The starting design was a 66-residue minibinder modeled against an F-box only protein 41-like sequence from Dermacentor.

Starting binder: PSLEEARRMPGYVDPRRGIVVVDADSDELFQRTIDNLQRDARRASPRMGRGLRRIAALLREVKAAQ

Target: MLGKCWPELQVLCIGGRNLTLASLCCILRSCVNLSSFEIDRGRDIDEGSAAVLAEAGLQRIQQLYLTHTVISPGAVMILHGGCPRLKNISVVLHRRDFDSSSAFSNFVAGFRALQQTAPFDTFVRLGFTDEQEYLAEEKK

The two are predicted to dock like this:
Amino acid sequence: MLGKCWPELQVLCIGGRNLTLASLCCILRSCVNLSSFEIDRGRDIDEGSAAVLAEAGLQRIQQLYLTHTVISPGAVMILHGGCPRLKNISVVLHRRDFDSSSAFSNFVAGFRALQQTAPFDTFVRLGFTDEQEYLAEEKK
Amino acid sequence: PSLEEARRMPGYVDPRRGIVVVDADSDELFQRTIDNLQRDARRASPRMGRGLRRIAALLREVKAAQ
């Protein structure tokens, strides 16, 4: 029985490769007063999982942090449209979070294209722990 | 600790600020968060204690589903 969540829980940081989409949704549905949510070392977030997460509770969140968790540009657009309270998404990655150099390059190109248009130039903030690799790829 | 510092502390629970930090890839650290919620629940007011126990129960179910 999912009763009311602890009313003072405002910040949840949860991480690990074992986290399933179902578990994240269960947490979001149960923690209705959560204002800040961080996923660390999570599975990739695509358009489908973004839509499910938005419906489950991300629509109530003010700040989303994705650390070592890849999110596609399409998923960012889904969250923007489905999460009216979300101020922005902070994404911090390392090149090792990608399966290949081509996956990394495609990601950089896709996010760069996304951020060329409002409101995504300010809605999503992207950083890399190895900034030299990102800047080198961007110049290509 | 700041939120940034707390994020590097799996098992961290701050009932006053409403902060919980979980590492789902470590059975020991996942259980530590649950144990810390239960410990804090025993020391809290009845209302806060009930809330902390509800979060602990939720996390226990998430852990069991893995």

The binder's second strand, from Gly18 onward, paired with the target's backbone from Gln10 to Gly15. At its end, binder Asp23 and Asp25 formed salt bridges with target Arg41. The binder's first helix reached target Val11, Cys13 and Glu38, while its third lay against target Cys5, Trp6, Leu9 and the helix carrying Ile27.

All complexes were computed, and the outcomes drawn from them are predictions, not measurements. Each variant mutated the working design, the best binder up to that point, and was compared with it.

## Tyrosine at 22

For valine 22 to tyrosine, the prediction in brief was much worse. This strand position kept its backbone hydrogen bonds to target Cys13 and Gly15 and its packing on Ile14, but binder Leu58 lost target Cys26. The larger side chain may have crowded the interface.

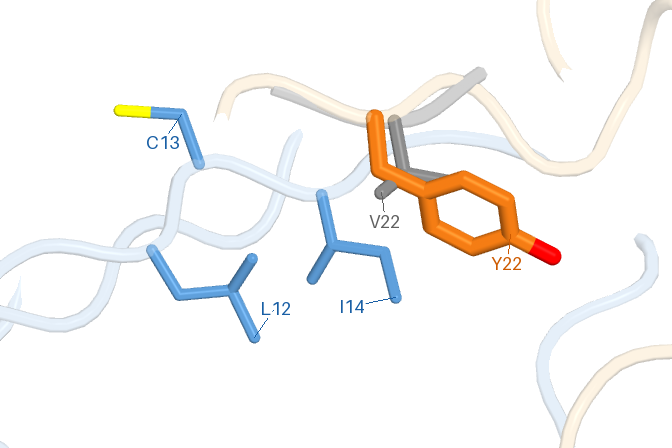
Valine 22 to tyrosine near target Leu12, Cys13 and Ile14, with the old side chain gray, the new one orange and target residues blue. Throughout, dashed lines are the polar contacts of just the one model drawn; the discussion ignores those that don't recur across predictions.

## Valine at 54

Predicted affinity after arginine 54 to valine stood about level with the working design's. In the third helix, arginine had only grazed target Lys4. Valine packed on target Leu2, and binder Val20 gained target Trp6, without evident benefit. Arg54 stayed.

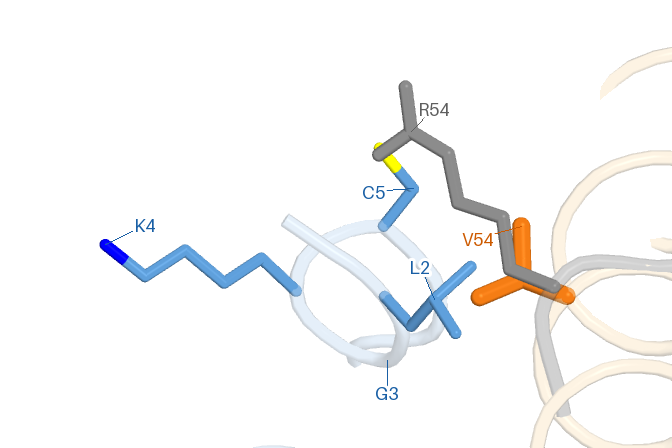
Arginine 54 to valine near target Leu2, Lys4 and Cys5.

## Arginine at 22

Valine 22 to arginine read as a large loss in predicted affinity. The binder could no longer be placed reliably. A long, charged side chain probably suited the nonpolar spot against target Ile14 poorly and, like tyrosine, needed more room than valine.

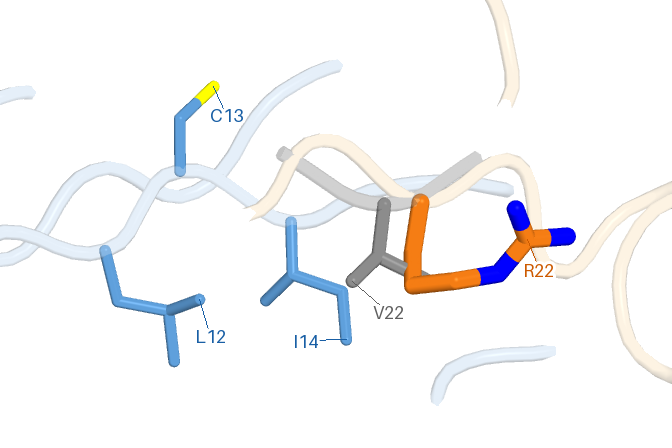
Valine 22 to arginine near target Leu12, Cys13 and Ile14.

## Threonine at 18

Glycine 18 to threonine was predicted to impair binding severely. Threonine kept the strand's backbone bonds to target Gln10 and Val11 and added packing on Glu8, Leu9 and Gln10, while binder Leu58 lost target Cys26. The added contacts may have reflected crowding where glycine allowed a close approach.

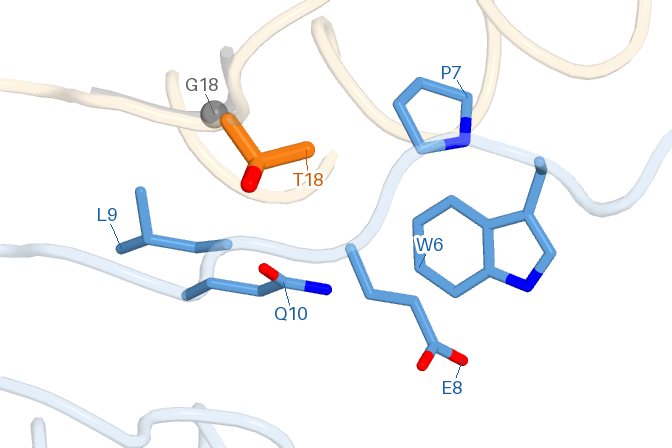
Glycine 18 to threonine near target Glu8, Leu9 and Gln10.

## Tyrosine at 25

The computed verdict on aspartate 25 to tyrosine was far worse. This loop aspartate had packed on target Gly16, hydrogen-bonded to the backbone of Arg17 and Asn18, and paired with Arg41. Tyrosine only packed on target Arg41 and hydrogen-bonded to Asp40, and binder Asp23 lost its salt bridge too. The small, charged carboxylate apparently anchored this whole network.

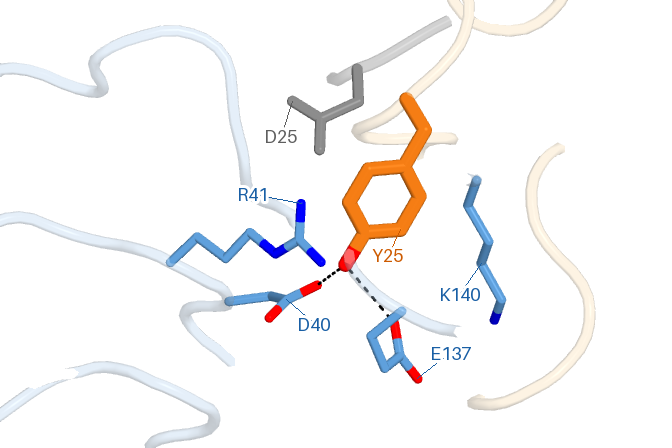
Aspartate 25 to tyrosine near target Asp40 and Arg41, with the old binder overlaid on the new pose.

## Isoleucine at 18

With glycine 18 to isoleucine, modeled affinity fell far below the working design's. Isoleucine pressed on target Trp6, Glu8 and Leu9 and kept the backbone bond to Val11, but lost the one to Gln10. Its branched side chain probably pried at the start of the strand pairing.

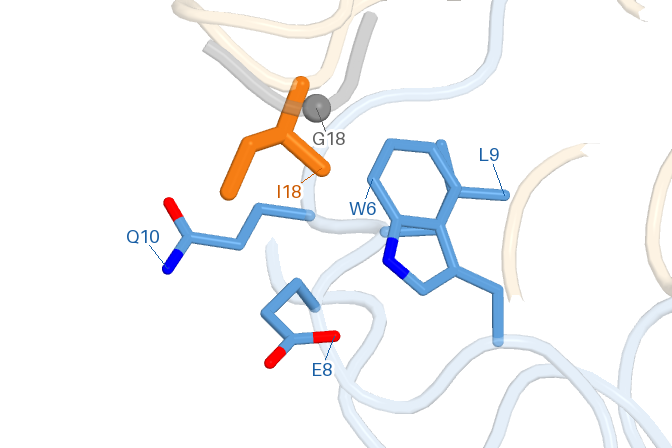
Glycine 18 to isoleucine near target Trp6, Glu8, Leu9 and Gln10.

## Phenylalanine at 20

The prediction for valine 20 to phenylalanine was a steep drop in affinity. Valine had packed on target Leu9 and Leu12 and made backbone bonds to Val11 and Cys13. No dependable complex emerged with phenylalanine, suggesting that a rigid ring was too bulky here.

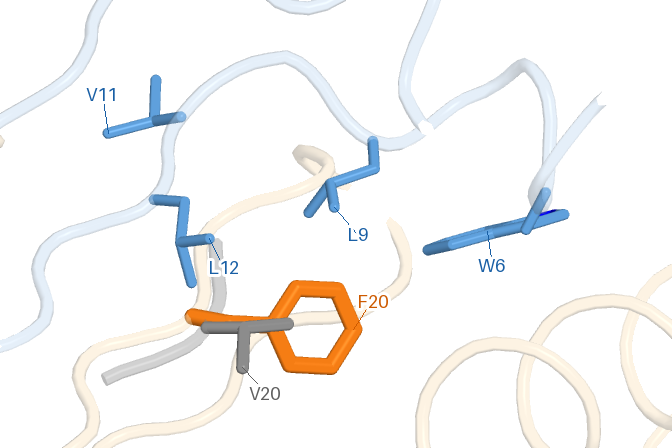
Valine 20 to phenylalanine near target Trp6, Leu9 and Leu12.

## Positions 7, 18 and 48

Arginine 7 to glutamate, glycine 18 to isoleucine and methionine 48 to isoleucine together were expected to weaken binding greatly. The pose became uncertain. Glutamate put a like charge where Arg7 had paired with target Glu38, while Met48 had only brushed target Trp6 and Glu8. Ile18 had already fared badly alone, so the other two mutations could not be judged.

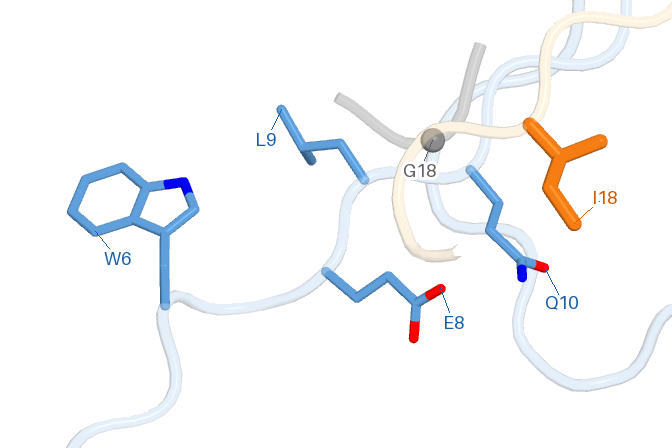
Glycine 18 to isoleucine, one of three mutations, near target Trp6, Glu8 and Leu9.

## Positions 7, 20 and 25

Taken together, arginine 7 to tyrosine, valine 20 to methionine and aspartate 25 to tyrosine came out much worse in the prediction. No convincing pose was found. The tyrosines removed charges that had paired with target Glu38 and Arg41, and methionine lengthened a side chain facing Leu9 and Leu12. Tyr25 alone could have accounted for the loss.

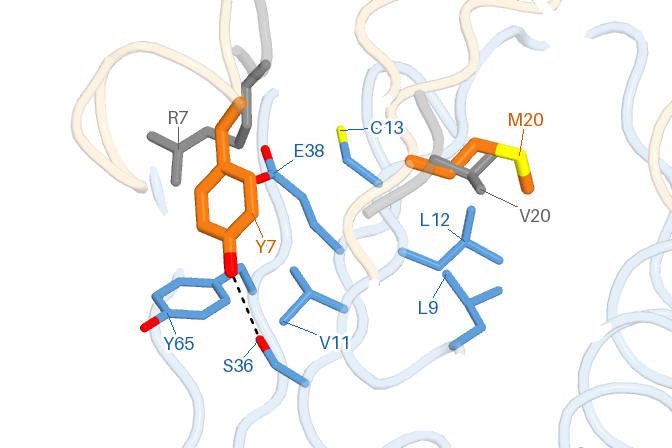
Valine 20 to methionine and arginine 7 to tyrosine near target Leu9, Leu12, Cys13 and Glu38.

## Serine at 20

Computed affinity after valine 20 to serine stood well below the working design's. The models settled on no reliable placement. Serine was probably too small and polar to cover target Leu9 and Leu12 as valine had.

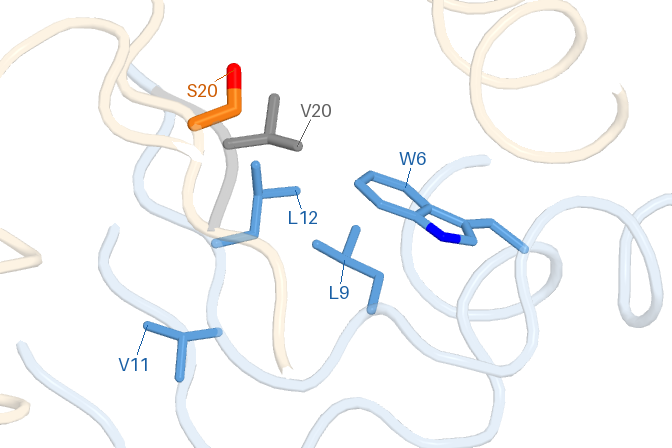
Valine 20 to serine near target Trp6, Leu9 and Leu12.

## Positions 15, 16 and 40

Proline 15 to valine, arginine 16 to glycine and aspartate 40 to glutamate jointly read as a gain in predicted affinity. In the loop before the strand, Val15 packed on target Trp6, which proline had hardly reached. Positions 16 and 40 had no consistent target contact before or after. Binder Arg8 gained a salt bridge to target Glu38, and binder Leu58 lost target Cys26. Better cover of the tryptophan may have helped, but no mutation was tested alone. All three entered the working design.

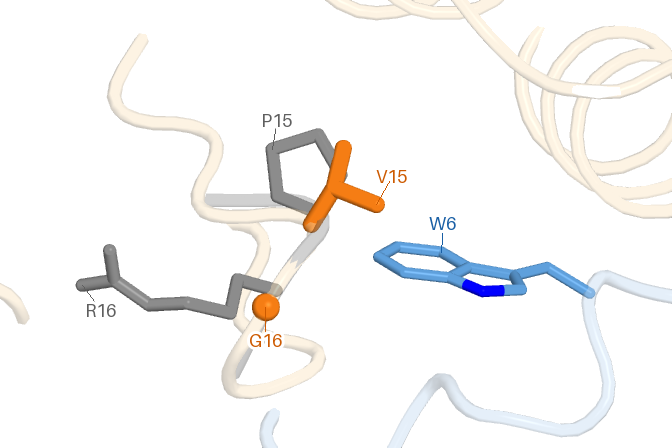
Proline 15 to valine and arginine 16 to glycine near target Trp6.

## Phenylalanine at 18

Glycine 18 to phenylalanine was predicted to harm binding badly. The ring lay against target Trp6, Glu8, Leu9 and Gln10, but the backbone bond to Gln10 disappeared, as did binder Val15's packing on target Trp6. Again there seemed to be no room for a side chain.

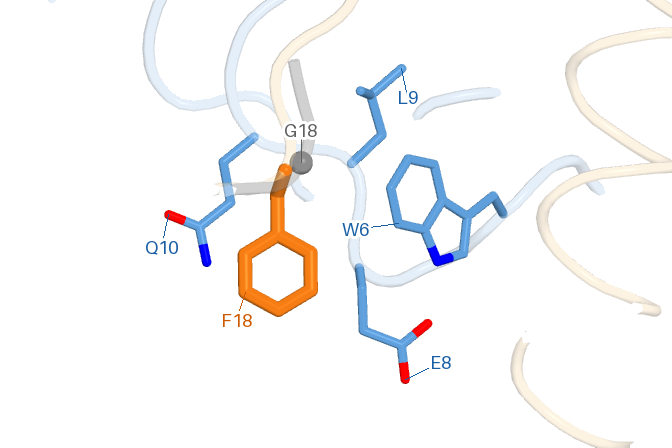
Glycine 18 to phenylalanine near target Trp6, Glu8, Leu9 and Gln10.

## Positions 15, 18 and 37

For valine 15 to phenylalanine, glycine 18 to isoleucine and leucine 37 to phenylalanine, the modeled result was far worse. Neither phenylalanine held target Trp6, which Val15 had packed on and Leu37 had grazed. Ile18 touched it but lost both of glycine's backbone bonds. Despite new contacts elsewhere, the first helix lost packing on target Val11 and Tyr65 and a salt bridge to Glu38. Ile18 was again a plausible cause.

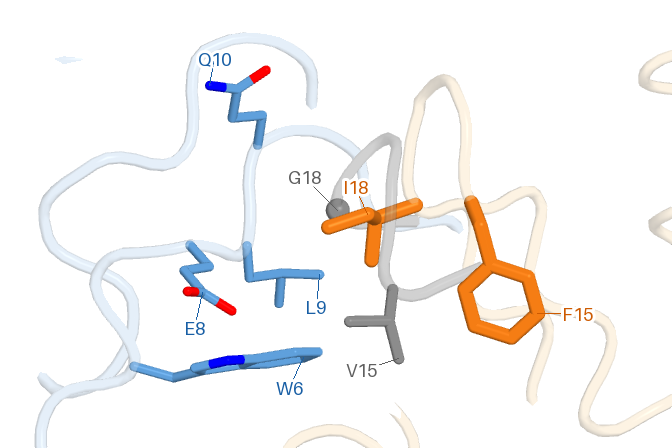
Glycine 18 to isoleucine and valine 15 to phenylalanine near target Trp6, Glu8 and Leu9.

## Tyrosine at 3

Leucine 3 to tyrosine left predicted affinity below the working design's. Tyrosine traded packing on target Val11 for a hydrogen bond to Glu38. Binder Arg7 lost target Tyr65, and binder Arg8 lost its salt bridge to target Glu38. The new bond apparently did not repay the first helix's losses.

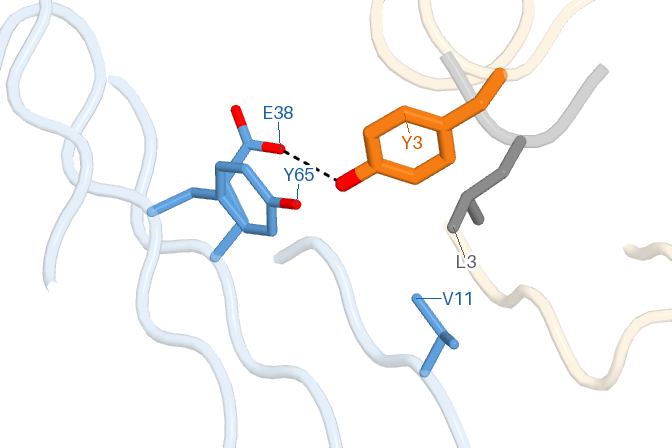
Leucine 3 to tyrosine near target Val11, Glu38 and Tyr65.

## Phenylalanine at 58

The models read leucine 58 to phenylalanine as a major loss of affinity. Leucine had packed on target Cys5, Ile27 and Ser30, whereas phenylalanine met Leu2, Cys26 and Ile27. Binder Val62 lost target Ile27, and binder Arg8 and Asp25 each lost a polar contact. The ring may have pushed the third helix out of position.

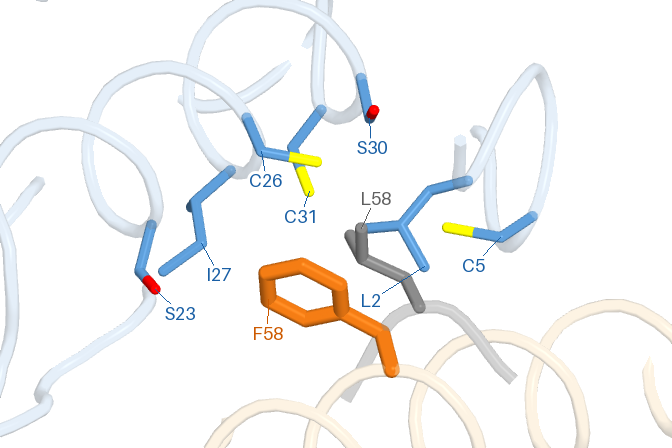
Leucine 58 to phenylalanine near target Leu2, Cys5, Cys26, Ile27 and Ser30.

## Leucine at 20

Valine 20 to leucine was predicted to improve binding. Leucine kept both backbone bonds and the packing on target Leu12, but gave up Trp6 and Leu9. Binder Val13 and Leu37 now packed on target Trp6, while binder Ile55 lost target Leu9. Slightly more aliphatic bulk, short of a ring, may have settled the surrounding core. Leu20 was carried forward.

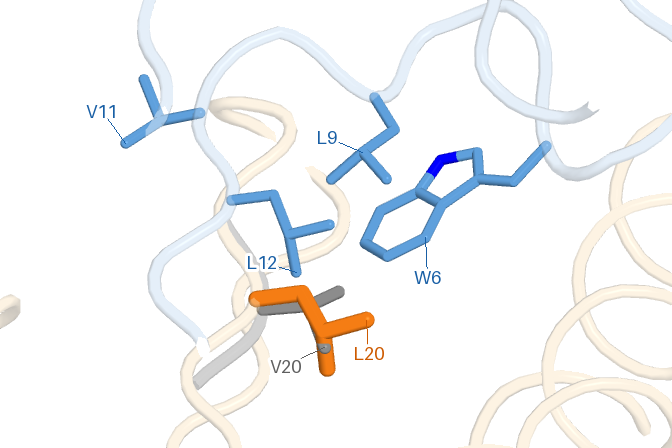
Valine 20 to leucine near target Trp6, Leu9 and Leu12.

## Leucine at 24

In a word, the prediction for alanine 24 to leucine was better. Just past the strand, leucine kept alanine's backbone bond to target Gly15 and packing on Leu19, and also reached Ile14, probably filling spare nonpolar space. Binder Asp25 gained a salt bridge to target Arg17 but lost its bond to the Asn18 backbone, and binder Arg8 lost target Glu38. Leu24 joined the working design.

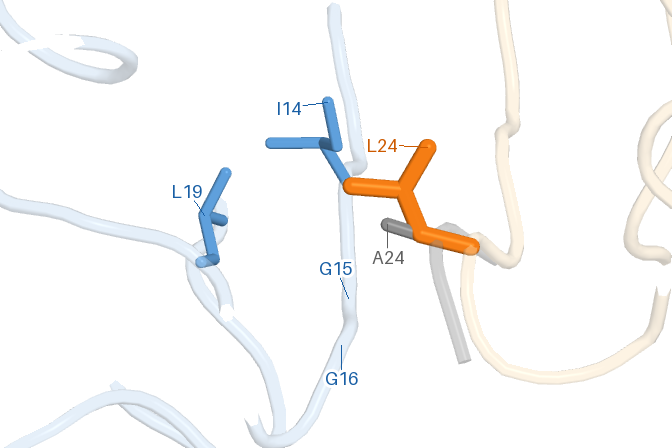
Alanine 24 to leucine near target Ile14, Gly15 and Leu19.

## Lysine at 47

Expected affinity after arginine 47 to lysine roughly matched the working design's. Lysine kept the charge but not the salt bridge to target Glu8, and binder Leu58 lost target Cys5. That bridge from the third helix apparently contributed little. Arg47 was retained.

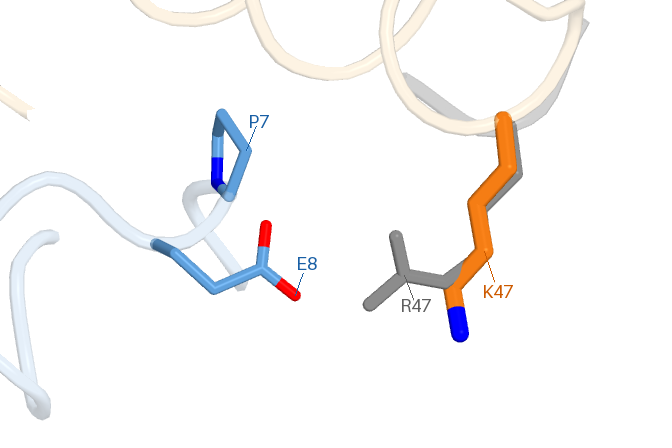
Arginine 47 to lysine near target Pro7 and Glu8.

## Tyrosine at 54

Arginine 54 to tyrosine read as no real change in predicted affinity. Arginine by now hydrogen-bonded to the backbone of target Lys4 and packed on Cys5. Tyrosine packed on both, while binder Leu58 lost target Cys5. As with valine, the position seemed tolerant, and Arg54 remained.

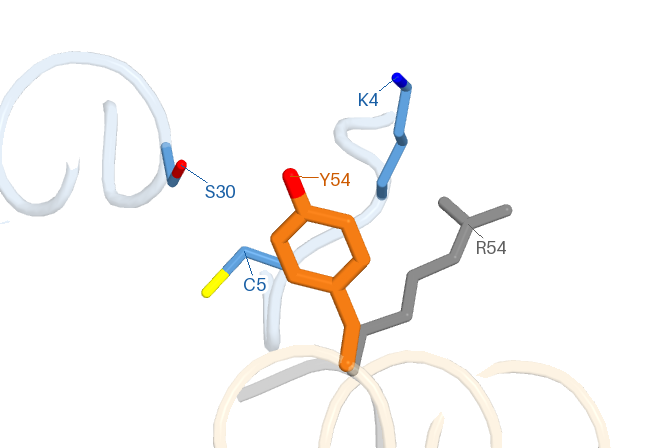
Arginine 54 to tyrosine near target Lys4, Cys5 and Ser30.

## The resulting design

The best design carried proline 15 to valine, arginine 16 to glycine, valine 20 to leucine, alanine 24 to leucine and aspartate 40 to glutamate. Its predicted binding was far better than the starting design's, with a confidently modeled interface.

Final binder: PSLEEARRMPGYVDVGRGILVVDLDSDELFQRTIDNLQREARRASPRMGRGLRRIAALLREVKAAQ

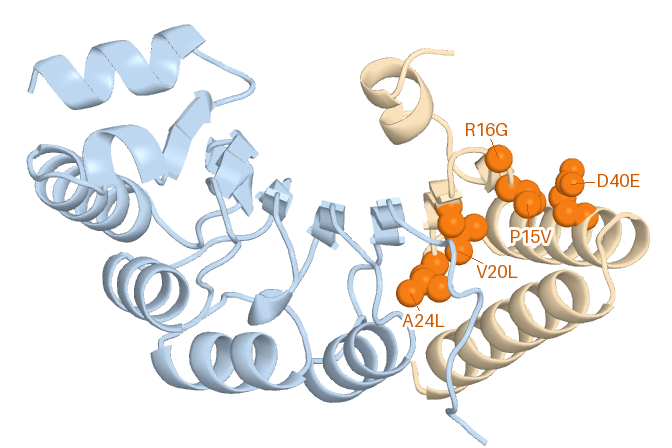
The final complex, with the target pale blue, the binder pale orange and side chains changed from the start as orange spheres.

## What the predictions favor

The predictions favored a binder strand paired with target Gln10 to Gly15, with closely sized side chains: glycine at 18, leucine at 20 against target Leu12, valine at 22 against Ile14, and leucine at 24 against Ile14 and Leu19. They also favored binder Asp25 beside target Arg17 and Arg41, binder Leu3 on target Val11, and binder Leu58 on target Cys5 and Ile27. Aliphatic cover of target Trp6 and binder Arg7's bridge to target Glu38 featured in the best design, though neither was tested in isolation.

Binder position 54 tolerated varied side chains, and 47 accepted lysine. The changes to avoid were side chains at 18, aromatic rings at 3, 20, 22, 25 and 58, serine at 20 and arginine at 22. Extra contacts did not help when they came with a disturbed strand pairing.